# Editing an antibody Fv against inosine-5'-monophosphate dehydrogenase

The target was inosine-5'-monophosphate dehydrogenase from Anaeromyxobacter, possibly a single domain of it.

Target sequence: MISVADFMTRDLVTVRESDDLALAESLLKLGGIRHLPVVRERKLVGLLTQRDLLRSGQAGAPAARDRAVSEVMTREPVAVRPGTGLAHAARLMLERKFGCLPVCEEDGLLVGIVTEADFVRFAADVVRDLDLVSEAVKARERAGQA

Starting Fv, numbered sequentially along each chain: VH: EVQLVQSGPELKKPGASVKVSCKASGYTFTHFIMNWVRQAPGQGLEWMGWIYADDGEATYADDFKGRFVFSLDTSVSTAYLQISSLKAEDTAVYYCERGSSSGNWGQGTLVTVSS VL: DIQVTQSPSSLSASVGDRVTITCITSTDIIYRLNWYQQKPGKVPKLLISGANILRPGVPSRFSGSGSGTDFTLTISSLQPEDVATYYCLQDYRLPLTFGQGTKVEIK

All structures and outcomes here were predicted by computer, and none was measured in a laboratory.

## Round 1

Heavy H31N with light I30D/R32L gave a large predicted loss against the starting design, the first template. Heavy His31 had rested on target Glu71, light Ile30 on target Val13, and light Arg32 had formed a salt bridge with target Asp19. The variant could not be docked reliably, and no single edit could be blamed.

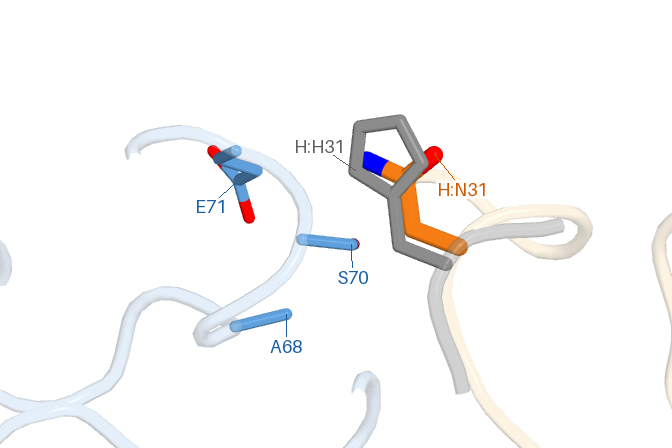
Heavy H31N overlaid on the template's pose near target Ala68, Ser70 and Glu71, with the old side chain gray, the new one orange and target residues blue. Dashes in these pictures mark polar contacts in a single prediction; the discussion ignores those that don't recur across predictions.

## Round 2

Heavy Y52H/G99R with light I53V was far inferior by the score. Heavy His52 still lay against target Arg40 but lacked tyrosine's hydrogen bond to Glu41. Light Ile53 had packed against target Leu23 and Ser26, whereas the shorter valine only grazed Ala22 and Ser26. Heavy Arg99 added little, merely brushing target Ser18.

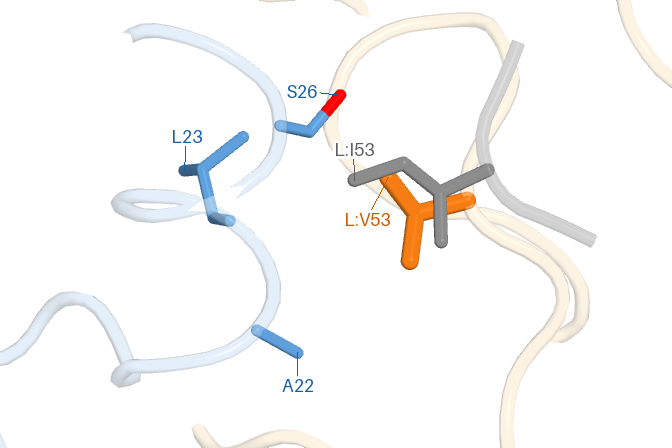
Light I53V beside target Ala22, Leu23 and Ser26.

## Round 3

Light D91N produced a large predicted loss. This CDR-L3 aspartate had made a backbone hydrogen bond to target Arg16, and with asparagine no dependable pose emerged. The two side chains are similar in size, so the lost charge may have mattered, but the backbone contact did not explain the result.

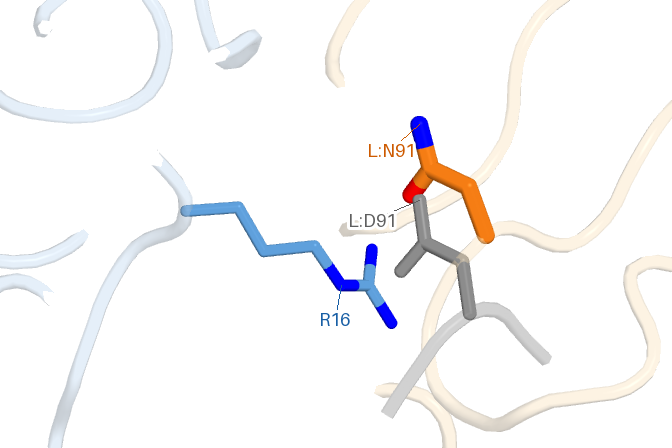
Light D91N beside target Arg16.

## Round 4

Heavy Y52F with light R32Q/I53F scored far below the template. The edits removed the heavy-chain hydroxyl near target Glu41, neutralized the light-chain partner of target Asp19, and put a bulky ring where isoleucine had met the target's Leu23 helix. The placement became uncertain, leaving their separate effects unknown.

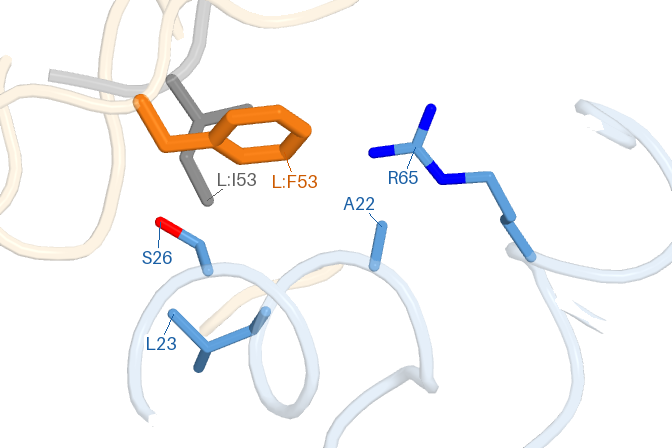
Light I53F near target Ala22, Leu23, Ser26 and Arg65.

## Round 5

Heavy S101D brought a large predicted loss. The CDR-H3 serine had sat at the edge of contact with target Asp20 and Leu23. A carboxylate there would plausibly be repelled by the first and poorly solvated beside the second, although the variant gave no trustworthy pose to confirm this.

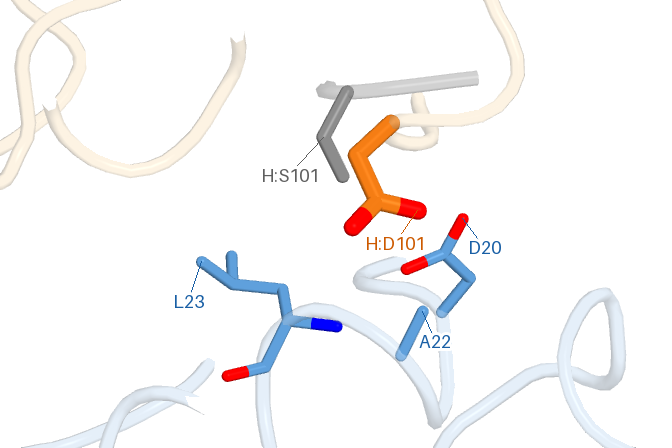
Heavy S101D overlaid on the template's pose near target Asp20, Ala22 and Leu23.

## Round 6

Heavy F32L/W50Y with light Y31P was greatly inferior by the score. Three aromatic contacts changed together: heavy Phe32 on target Ser18 and Ala68, heavy Trp50 on target Arg16, and light Tyr31 on target Leu27 and Leu30. Smaller side chains may have covered less surface, and proline may have distorted CDR-L1, but the modelled complex was too uncertain to tell.

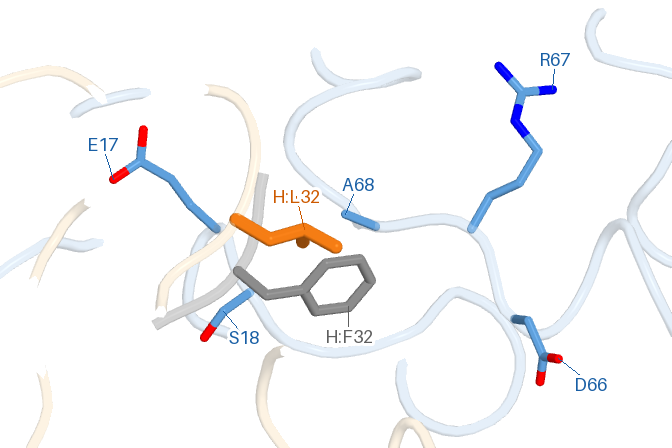
Heavy F32L near target Ser18, Asp66, Arg67 and Ala68.

## Round 7

For light R32I, the predicted loss was large. Arginine had bridged to target Asp19 despite lying near the positive Arg16. Isoleucine could form no such bridge, and the Fv no longer found a convincing position. This lone edit suggested that the attraction outweighed the nearby repulsion.

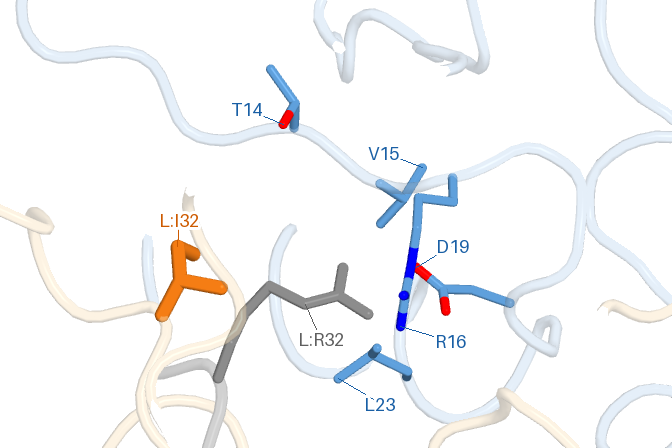
Light R32I near target Thr14, Arg16 and Asp19.

## Round 8

Light R93S left the score essentially unchanged, and the template was retained. Arginine and serine both only skimmed target Arg16, so this CDR-L3 side chain apparently contributed little in that design.

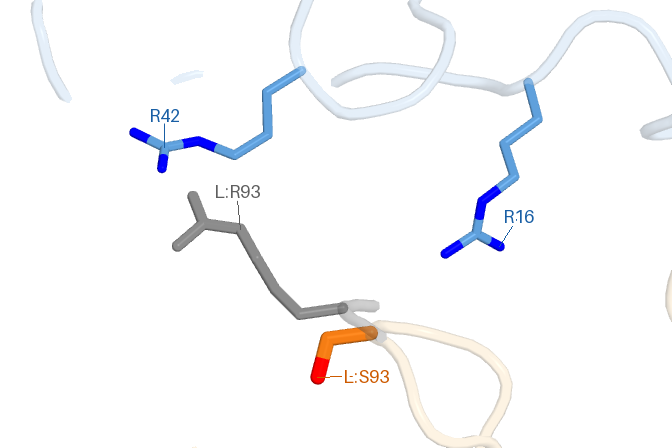
Light R93S near target Arg16 and Arg42.

## Round 9

Heavy I33N/S102T with light Y31L gave a predicted gain and became the template. Heavy Asn33 hydrogen-bonded to target Ser18, where isoleucine had only packed, and heavy Thr102 came lightly against the same serine. Light Leu31 kept the contacts with target Leu27 and Leu30 and added Ser26, while light Ile53 lost its contact with target Leu23.

An amide suited the polar loop and leucine suited the hydrophobic helix face, but the credit belonged to the three edits jointly.

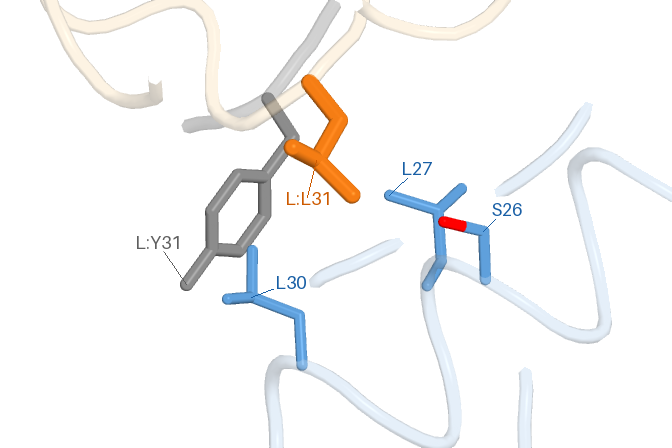
Light Y31L beside target Ser26, Leu27 and Leu30.

## Round 10

Heavy Y52F proved inferior by the score. The ring still packed on target Arg40, but without the hydroxyl it could not hydrogen-bond to Glu41. A new bond from heavy Ser101 to the backbone of target Asp20 did not compensate, suggesting that tyrosine's polar tip was useful.

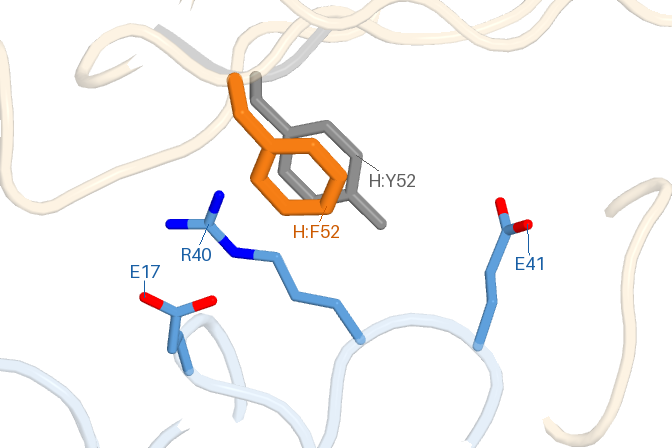
Heavy Y52F near target Glu17, Arg40 and Glu41.

## Round 11

Heavy Y52L/G99E with light Y92D led to a large predicted loss. Heavy Leu52 gave up the Arg40 packing and scarcely reached Glu41 on the target. Heavy Glu99 hydrogen-bonded to target Ser18 but brought negative charge close to Asp19, while light Asp92 preserved the backbone bond to target Arg16.

Heavy Asn33 and Trp50 also lost their contacts with target Ser18 and Arg16, respectively. The damage probably had several sources.

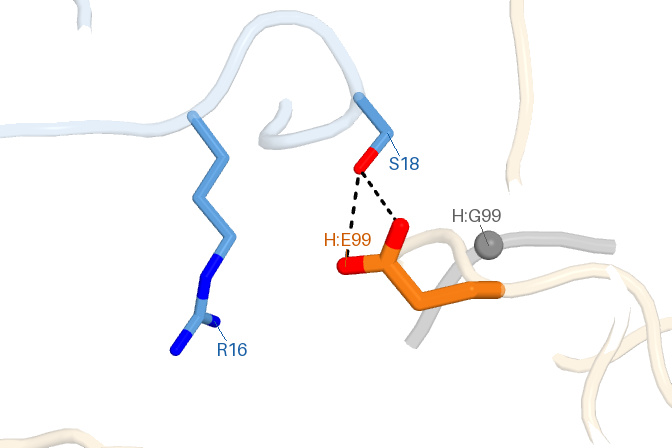
Heavy G99E near target Arg16 and Ser18.

## Round 12

Light I53L was superior by the score and was carried forward as the template. Isoleucine in CDR-L2 had by then packed only on target Ala22. Leucine reached Ser26 as well, perhaps because branching farther from the backbone fitted the helix better.

Elsewhere, heavy His31 gained a hydrogen bond to target Glu71, heavy Tyr52 packed on target Glu41, and heavy Arg98 replaced light Arg55 in a salt bridge with target Asp66. Light Leu31 relinquished target Ser26. The benefit may therefore have involved a resettling of the whole Fv.

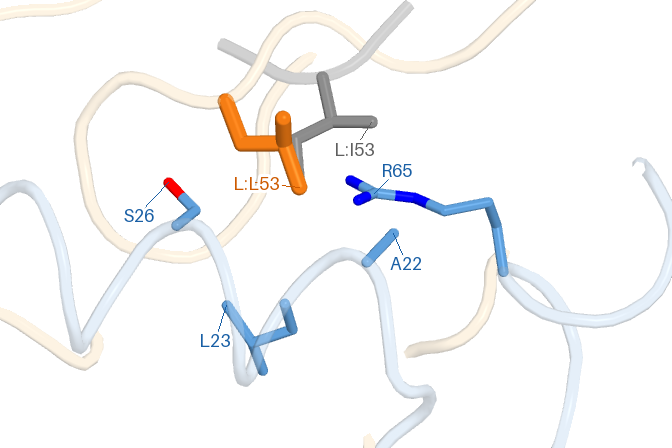
Light I53L near target Ala22, Leu23, Ser26 and Arg65.

## Round 13

With light S49E came a large predicted loss. This framework serine had just brushed target Leu23, whereas glutamate placed a like charge near Asp20. Repulsion may have shifted the Fv, since heavy Tyr52 lost its hold on target Glu41 and heavy Arg98 its bridge to target Asp66.

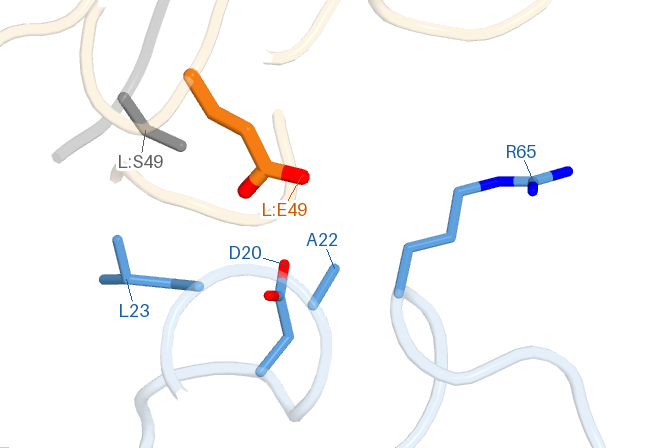
Light S49E near target Asp20, Ala22, Leu23 and Arg65.

## Round 14

Heavy F32Y with light Y92M/R93Y was inferior by the score. Heavy Tyr32 added hydrogen bonds to the target backbone at Asp66 and Ala68 but no longer packed on Ser18. Light Met92 kept the backbone bond to target Arg16, while light Tyr93 lost the Arg42 packing that arginine now made in the template.

Heavy Tyr52 and Arg98 again parted from target Glu41 and Asp66, which may have outweighed the new bonds.

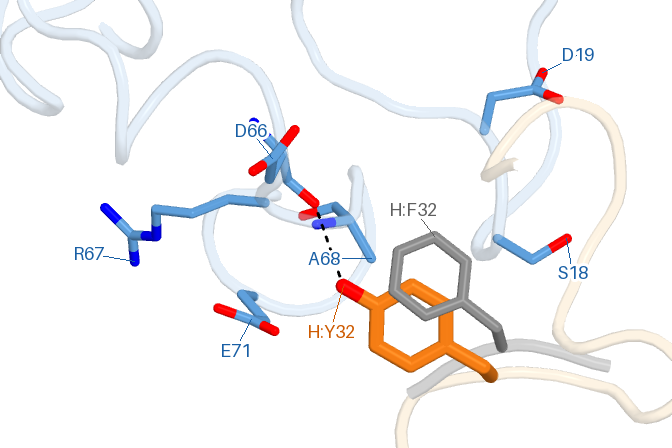
Heavy F32Y near target Ser18, Asp66, Ala68 and Glu71.

## Round 15

Heavy Y52H with light R32F/L53V resulted in a large predicted loss. The edits replaced the heavy tyrosine at target Arg40 and Glu41, and shortened the light leucine at target Ala22 and Ser26. Light Phe32 could reproduce neither arginine's bridge to target Asp19 nor its hydrogen bond to the Thr14 backbone. No reliable complex was obtained.

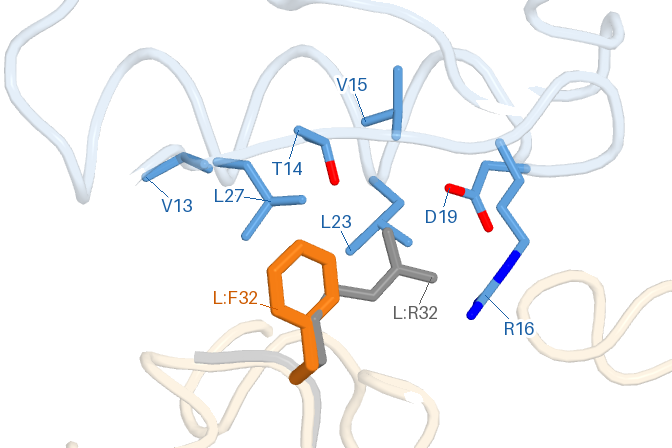
Light R32F overlaid on the template's pose near target Thr14, Arg16 and Asp19.

## Round 16

Heavy T59H with light R32M/S49Q was markedly inferior by the score. Heavy Thr59 had hydrogen-bonded to target Glu41, and light Gln49 added bulk near target Leu23. Light Met32 offered length without charge, and the pose was unresolved, as with every other replacement of that arginine.

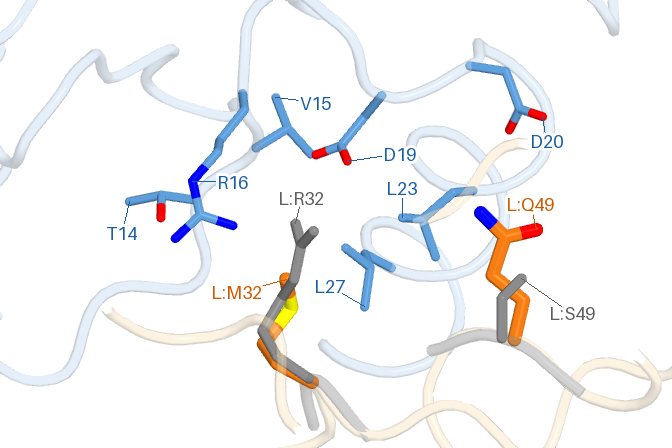
Light R32M/S49Q overlaid on the template's pose near target Thr14, Asp19, Asp20 and Leu23.

## Round 17

Heavy H31K/W50F with light D91Q gave a predicted loss. Heavy Lys31 packed on target Glu71 without histidine's hydrogen bond, and the smaller heavy Phe50 made no steady contact where tryptophan had met target Arg16. Light Gln91 kept the backbone bond to that arginine, so a negative charge at light 91 was not essential for this contact.

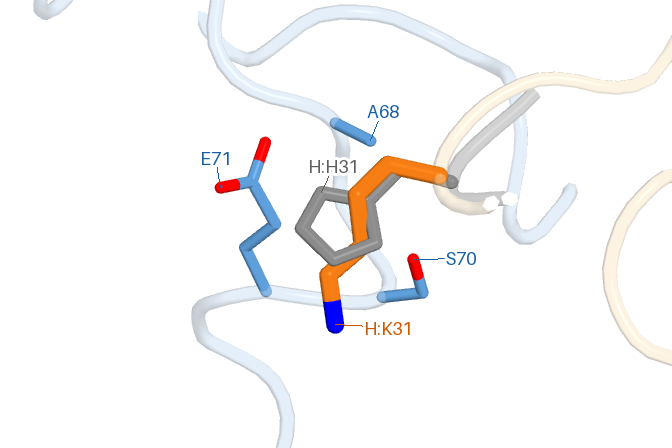
Heavy H31K near target Ala68, Ser70 and Glu71.

## The resulting design

The best design was the template from round 12, carrying heavy I33N/S102T and light Y31L/I53L. It was far superior to the start by the score, with a confidently predicted interface.

Final sequence: VH: EVQLVQSGPELKKPGASVKVSCKASGYTFTHFNMNWVRQAPGQGLEWMGWIYADDGEATYADDFKGRFVFSLDTSVSTAYLQISSLKAEDTAVYYCERGSSTGNWGQGTLVTVSS VL: DIQVTQSPSSLSASVGDRVTITCITSTDIILRLNWYQQKPGKVPKLLISGANLLRPGVPSRFSGSGSGTDFTLTISSLQPEDVATYYCLQDYRLPLTFGQGTKVEIK

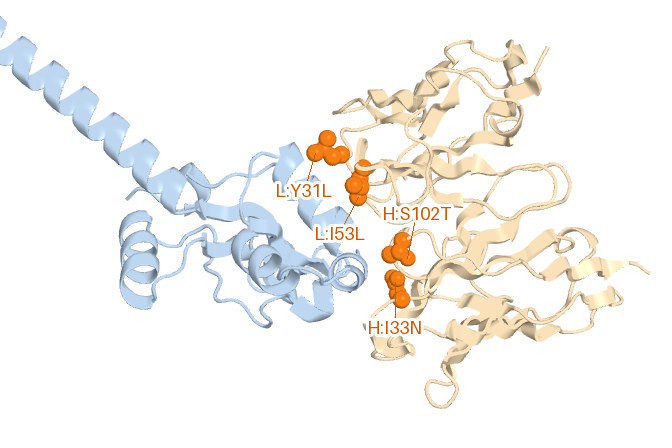
The whole final complex, with the target pale blue, the binder pale orange and side chains differing from the start as orange spheres.

## What the predictions favored

The target's loop from Thr14 to Asp20 called for polar and charged partners. The predictions favored arginine at light 32 for target Asp19 and aspartate at light 91 beside target Arg16. The best design also placed heavy Trp50 on target Arg16, heavy Asn33 at target Ser18 and light Arg55 at target Asp20, though none of these was tested alone.

The helix from Ala22 to Leu30 suited aliphatic side chains, with leucine favored at light 53 and, as part of a combined change, at light 31. Target Arg40 and Glu41 were best met by tyrosine at heavy 52, supported by heavy Asp54, Asp55 and Thr59. Heavy His31, Phe32 and Arg98 covered target Glu71, Ala68 and Asp66, respectively.

The predictions disfavored removing the light Arg32 charge or the heavy Tyr52 hydroxyl, and adding acids near target Asp20 at heavy 101 or light 49. Large side chains at heavy 99 appeared only in losing combinations. New hydrogen bonds did not bring a predicted gain when established contacts were lost alongside them.